# Substitutions in a minibinder against anthranilate synthase

The target is anthranilate synthase from Actinomycetes.

Target sequence: MSARIVLIDNQDSFVYNLVDALAVAGFEYVVYRNTIEPKVVFDYKPDLIVLSPGPGHPLEAGSMMEIIKQAYGTIPILGICLGFQALLEHFGGDVRPVGPVHGVSDIMELTEEGVASGLFEGLTIDSGPDLPGVIGTKVPVARYHSLGCTDIPEALLSLATCTSDAGTVTMAARTRDNMAIGLQFHPESVLTPSGPHIINRCVEALSTTSTQPAAKPSNADATHKADTADTKE

Starting binder sequence: QWPSVEEQERRFLDSQMGELRQLLKYAEENRDDEKKLRDVRDLLILFVPQFARSYEIFLKHAGQDGDVVLTSDQ

Predicted structure:
Amino acid sequence: MSARIVLIDNQDSFVYNLVDALAVAGFEYVVYRNTIEPKVVFDYKPDLIVLSPGPGHPLEAGSMMEIIKQAYGTIPILGICLGFQALLEHFGGDVRPVGPVHGVSDIMELTEEGVASGLFEGLTIDSGPDLPGVIGTKVPVARYHSLGCTDIPEALLSLATCTSDAGTVTMAARTRDNMAIGLQFHPESVLTPSGPHIINRCVEALSTTSTQPAAKPSNADATHKADTADTKE
Amino acid sequence: QWPSVEEQERRFLDSQMGELRQLLKYAEENRDDEKKLRDVRDLLILFVPQFARSYEIFLKHAGQDGDVVLTSDQ
């Protein structure tokens, strides 16, 4: 894997688990605090930006919203927990209290789009060799959040949900243009048993959609040649 | 403001021990389900090396100043 990843650290107490997942997968990465000047992020020339979990509200997380504003449409984004909430805010979603969840493994339900995405194939607990022919929809995930979204913006396709007293909380989503994926749960947690697979598949899906900048040679201007022409949204 | 190195270590360790506690709680809640207990065993096997690698990454890069925390070439 030769993707160049910028990870924005939002004071995440699990950030080193997320770094471990990237390192084990063999990605090239740099970790910047969310106080970083956005220009530094873009001067790195990342193929993908990953937005970490963190405390508080996404609108108050340093330069993260400005980084999203400048990157979106050009550099793919993977947003995790707080980072997903930042994507929701960017697209006009309403990130609000949905009740605190003190993490154990919980079950999220895949939508039809989530099943079709391939991101969770073979990772459902209601399928497998003991249930031949059954397409599963239930994925165990670690939840550590009190904010979430029950009314997903039109720019996003819901891939998975959980039920709460506040309504149906979106637990995973992808933008319709395939330039961003958001996960409300923590794939870097051991309490998401399939987490490393989910992270790798998200990175793979976003890298394929990004029109694959050609190792960023200084002379390459065809960022959307054949790699983008065959993709349907 | 960004926390001191000592506070970062404390938060990291608290989070890791919190996850271990949650894993053991899951095992207790499912002690009559042999398949789920085997899943817990497998997650414990995963947890220990992940914790070891993550803590080594923290220790290697503790005390970094400014907005750059670490790079993959370290």

Every binding outcome here is computed from predicted structures, and nothing is measured.

## 1. Position 46

Arginine in place of the binder's Leu46, in helix 2, is predicted to be advantageous. The leucine only grazes target Val190, whereas arginine lies against Val190, Pro193 and Pro196 and hydrogen-bonds to the backbone of Thr192 and Pro193. Its long stem and hydrogen-donating tip probably suit this mix of nonpolar side chains and backbone carbonyls. Although binder Leu43 loses contact with Val190, this mutant becomes the template for further substitutions.

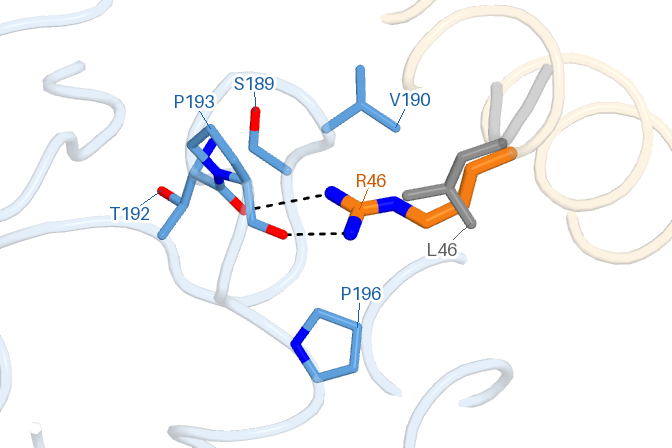
Arginine (orange) in place of Leu46 (gray), with target residues including Val190, Thr192, Pro193 and Pro196 in blue. Dashes in these pictures mark polar contacts in a single prediction; the text counts only contacts that most of the models share.

## 2. Positions 8 and 69

Glutamate in place of Gln8, in helix 1, together with arginine in place of Val69, in the binder's strand, is predicted to be tolerated. Glu8 turns a marginal contact with target Tyr16 into a hydrogen bond. Arg69 also bonds to Tyr16 and keeps valine's backbone pairing with target Val31, but its positive charge sits near target Arg33. Repulsion may offset the new bonds, and the template is unchanged.

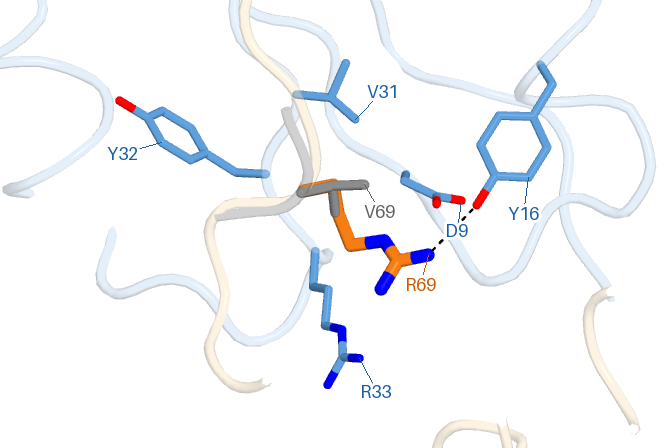
Arginine in place of Val69, with target Tyr16, Val31 and Arg33.

## 3. Positions 2 and 54

With glutamate in place of Trp2 and methionine in place of Ser54, the binder is predicted to bind far more weakly. Trp2, in the opening loop, covers target Asp9, Asn10, Gln11 and Arg33, while Ser54, in helix 2, hydrogen-bonds to target Asn17 and the Tyr16 backbone. In the mutant the binder shifts, leaving Glu2 against target Val30 and Met54 without a lasting partner. Losing the aromatic ring, crowding the serine's site, or both could be responsible. Neither substitution is kept.

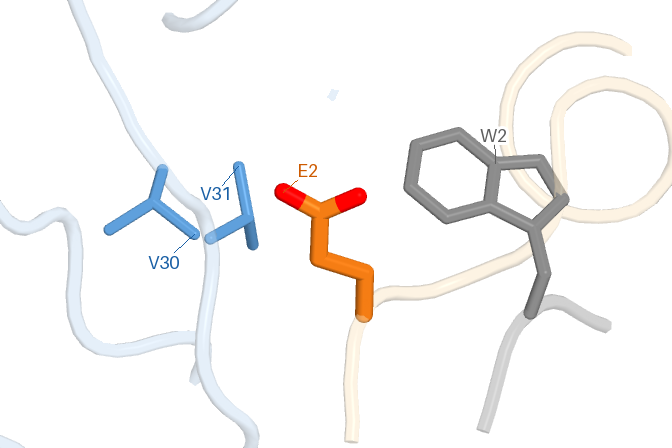
Glutamate in place of Trp2, with the old binder overlaid on the new pose beside target Val30 and Val31.

## 4. Position 26

Tryptophan in place of Tyr26, in helix 1, is predicted to be neutral. The tyrosine has no consistent contact with the target, and the larger ring reaches target Ser105 and Leu191. This extra contact may be too peripheral to matter, and the template keeps its tyrosine.

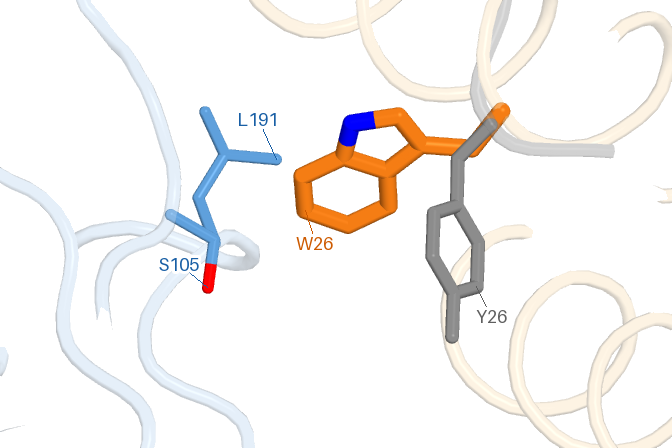
Tryptophan in place of Tyr26, beside target Ser105 and Leu191.

## 5. Position 58

A mutant with valine in place of Phe58, in helix 2, is predicted to bind about as tightly as the template. Both side chains rest on target Tyr16, suggesting that a smaller nonpolar group can serve here. Elsewhere, binder Gln8, Gln22 and Arg46 gain hydrogen bonds while Ser15 loses one. Phe58 stays.

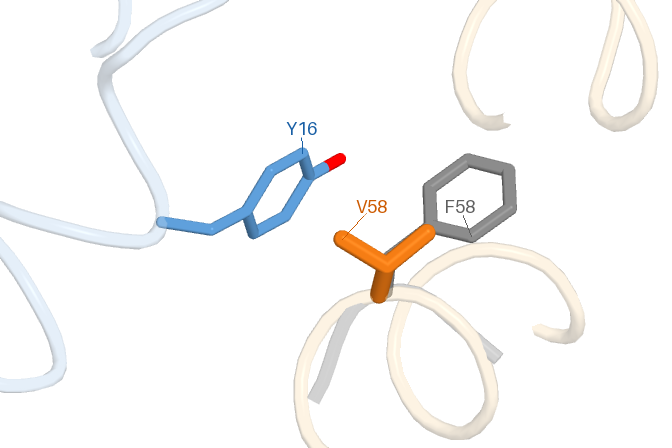
Valine in place of Phe58, next to target Tyr16.

## 6. Position 61

Methionine in place of His61, in helix 2, gives a mutant predicted to bind more tightly. Histidine makes no stable target contact, but methionine settles against target Tyr16. A flexible, sulfur-containing side chain fits well against aromatic rings, which may explain the gain. Binder Leu43 and Arg53 also pick up contacts with target Val190 and Val24, respectively, while Ser54, Gly66 and Leu70 each give up an interaction. This mutant becomes the template.

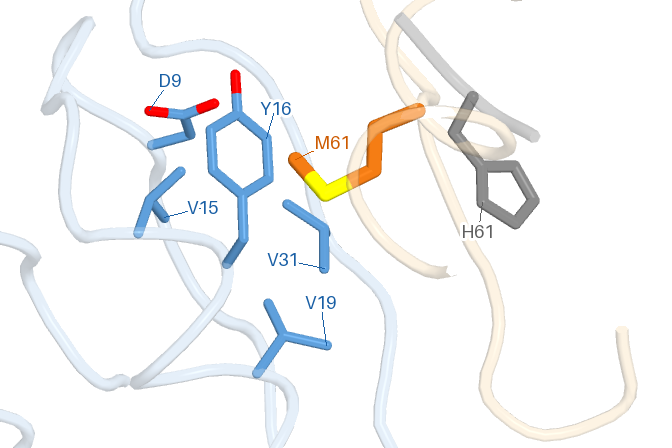
Methionine in place of His61, among target Val15, Tyr16, Val19 and Val31.

## 7. Position 50

Arginine in place of Gln50, in helix 2, is predicted to be tolerated. Where glutamine only skims the surface, arginine leans on target Asn17 and hydrogen-bonds to the Glu188 backbone. However, binder Glu19 trades its bond to target Tyr144 for one to the Val190 backbone, and binder Arg46 loses its bond to Thr192. The gains and losses may cancel, and the template stands.

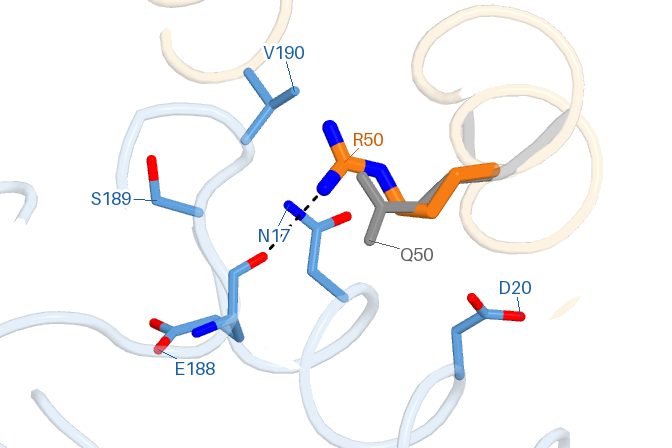
Arginine in place of Gln50, with target Asn17, Asp20 and Glu188.

## 8. Positions 54 and 72

Combining leucine in place of Ser54 with tyrosine in place of Ser72 is predicted to be severely damaging. In the template, Ser54 hydrogen-bonds to target Asn17, and Ser72, just past the strand, bonds to the backbone of target Tyr29. The mutant cannot be placed reliably on the target, so its contacts are unknown, and it is dropped. As in mutant 3, a bulkier residue at 54 accompanies a large loss, hinting at limited room, but neither mutant isolates that position.

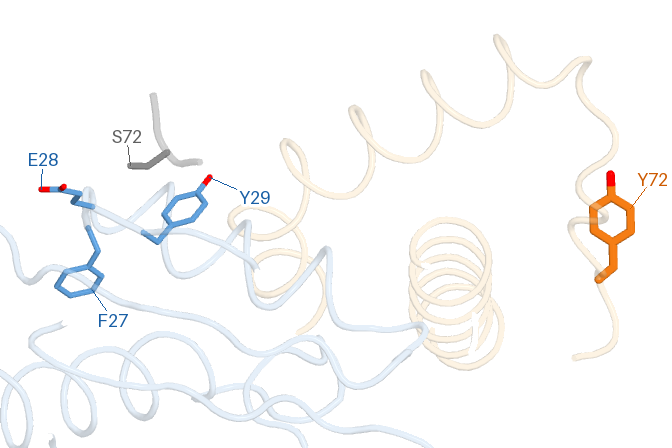
Tyrosine in place of Ser72, with the mutant overlaid on the earlier pose near target Phe27, Glu28 and Tyr29.

## 9. Position 58

With proline in place of Phe58, the binder is predicted to bind far more weakly. The position loses its contact with target Tyr16, and nearby binder Ser54 no longer presses against target Asn17. Since valine is tolerated here, loss of the ring alone is an unlikely cause. Proline lacks the backbone amide hydrogen that a helix relies on and probably distorts helix 2. The template retains phenylalanine.

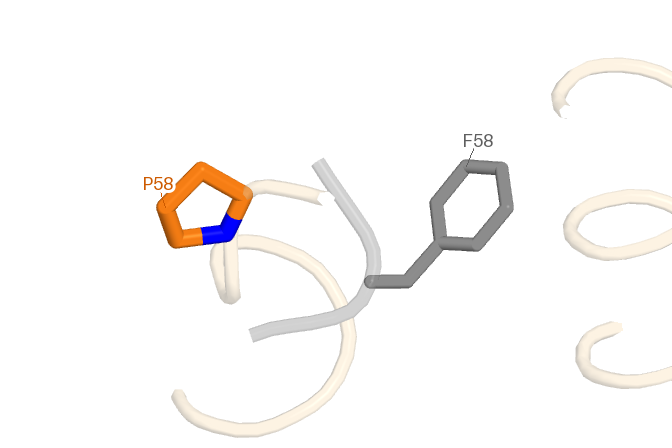
Proline in place of Phe58, with the old binder overlaid on the new pose and no target residue close enough to show.

## 10. Position 19

Tyrosine in place of Glu19, in helix 1, is predicted to leave binding about the same. Glutamate's hydrogen bonds to target Tyr144 and Ser189 disappear, but the ring still contacts Phe14, Ser189, Val190 and Leu191. Covering this largely nonpolar patch may compensate for the missing bonds. The substitution is not carried forward.

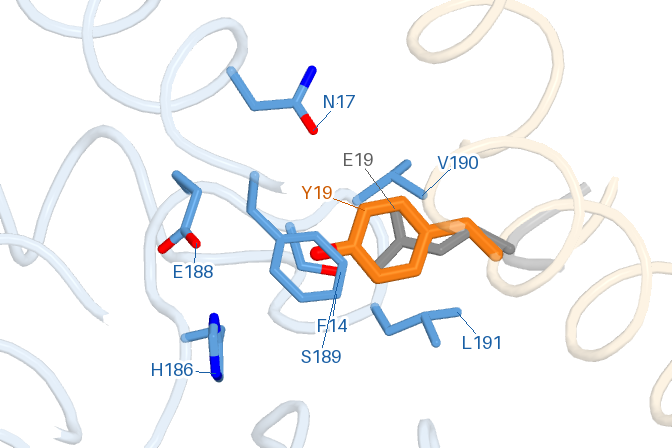
Tyrosine in place of Glu19, with target Phe14, Ser189, Val190 and Leu191.

## 11. Position 8

On its own, glutamate in place of Gln8 is predicted to be tolerated. Glutamine brushes target Tyr16 and Arg33, while glutamate only brushes Tyr16, without the hydrogen bond seen in mutant 2. The position seems too loosely engaged for the added charge to matter, and Gln8 remains.

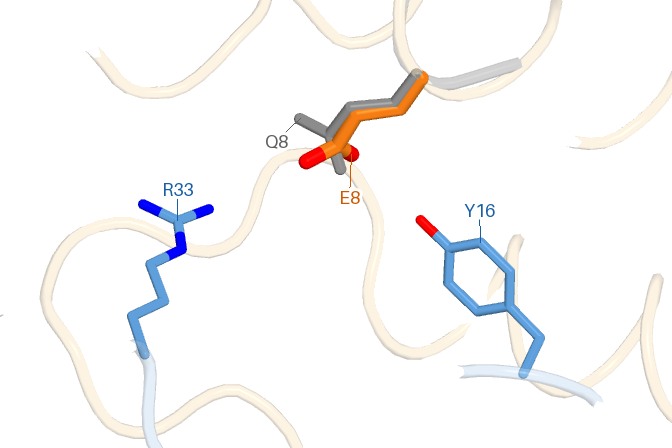
Glutamate in place of Gln8, near target Tyr16 and Arg33.

## 12. Position 70

Valine in place of Leu70, in the strand, is predicted to be neutral. The shorter side chain no longer reaches target Tyr29 but keeps both its contact and its backbone hydrogen bonding with Val31. Valine suits strands, and the pairing may count for more than side-chain reach. The template is unchanged.

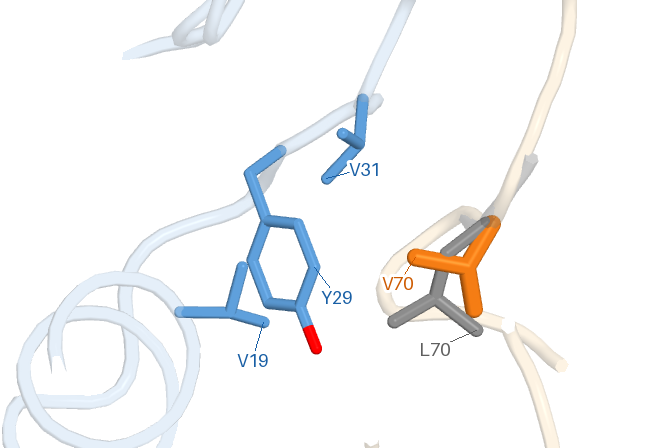
Valine in place of Leu70, with target Val19, Tyr29 and Val31.

## 13. Position 15

The mutant with leucine in place of Ser15, in helix 1, is predicted to bind much like the template. Serine hydrogen-bonds to target Ser13 and touches Phe14, whereas leucine loses the bond and lies against Ser13, Phe14 and Tyr144. Binder Leu43 also slips off target Val190. Broader nonpolar contact appears to balance these losses, and Ser15 is retained.

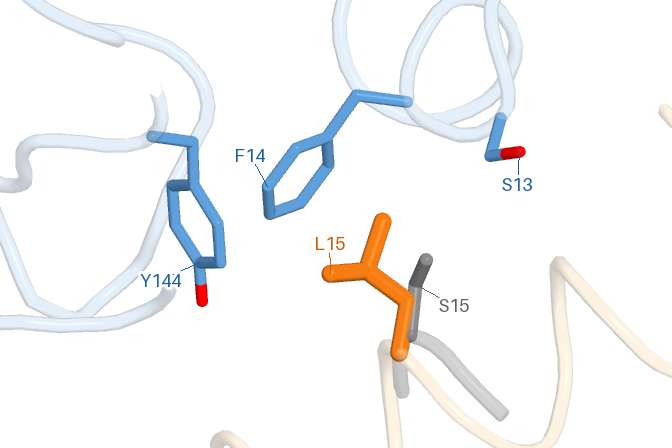
Leucine in place of Ser15, beside target Ser13, Phe14 and Tyr144.

## 14. Positions 65 and 68

Proline in place of Asp65, paired with glutamine in place of Val68, is predicted to be advantageous. Both lie in the loop joining helix 2 to the strand. Gln68 keeps valine's contact with target Tyr32 and extends to Val30, while position 65 only grazes target Arg33 before and after. Binder Arg53 loses contact with target Val24. Proline may stiffen the loop and glutamine's reach may help, but their effects cannot be separated. Both enter the template.

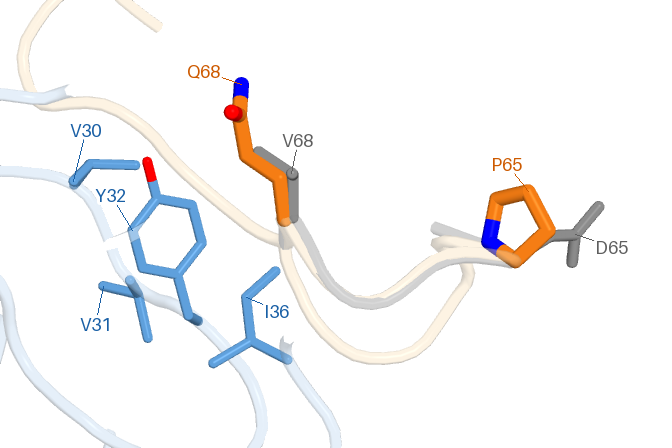
Glutamine in place of Val68 and proline in place of Asp65, with target Val30, Tyr32 and Ile36.

## 15. Positions 43 and 46

With phenylalanine in place of Leu43 and glutamine in place of Arg46, both in helix 2, the binder is predicted to bind more weakly. Phe43 keeps leucine's contact with target Pro193 but loses Val190. Gln46 merely skims Val190, giving up arginine's bonds to the Thr192 and Pro193 backbone and its contacts with Pro193 and Pro196. Mutant 1 points to the lost arginine as a likely cause, though phenylalanine may contribute. Neither substitution is kept.

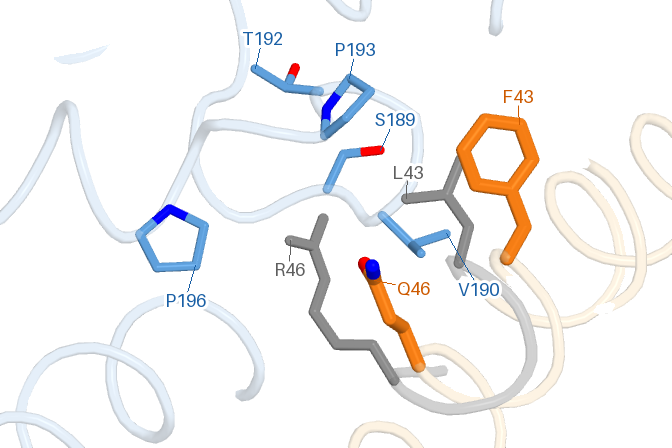
Glutamine in place of Arg46 and phenylalanine in place of Leu43, with target Val190, Thr192, Pro193 and Pro196.

## The resulting design

The best design is mutant 14, which carries Arg46, Met61, Pro65 and Gln68 and is predicted to bind far more tightly than the starting binder.

Final binder sequence: QWPSVEEQERRFLDSQMGELRQLLKYAEENRDDEKKLRDVRDLLIRFVPQFARSYEIFLKMAGQPGDQVLTSDQ

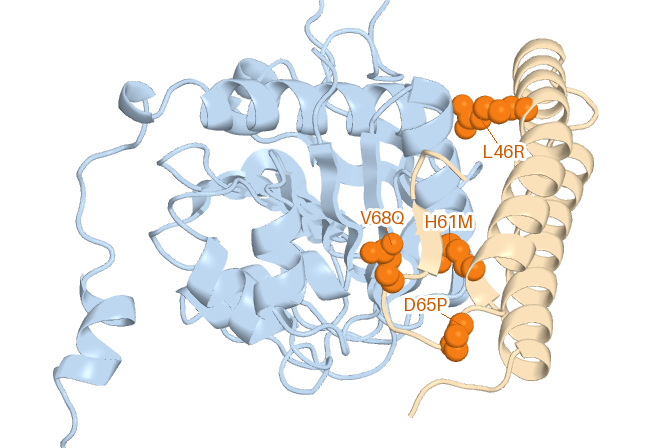
The whole final complex, with the target pale blue, the binder pale orange and side chains that differ from the start as orange spheres.

## What the predictions favor

Along the target's stretch from Val190 to Pro196, the predictions favor a long hydrogen-bond donor, arginine, at binder position 46, with nonpolar Leu23, Leu43 and Phe47 covering Val190. Around target Tyr16, they favor a nonpolar cluster in which Met61 joins binder Phe12, Ile57 and Phe58, although valine also serves at 58.

Binder residues 67 to 72 pair through their backbone with the target between Tyr29 and Arg33. Substitutions at 69 and 70 that preserve this pairing are tolerated, and Pro65 with Gln68 is the preferred combination in the preceding loop. The alternatives tried at 8, 15, 19, 26 and 50 make little predicted difference, even when they add contacts.

The predictions argue against proline at 58, within helix 2, and against pairing Phe43 with Gln46. Less certainly, because the evidence comes from double mutants, they favor keeping a large aromatic residue at 2 and small, hydrogen-bonding serines at 54 and 72.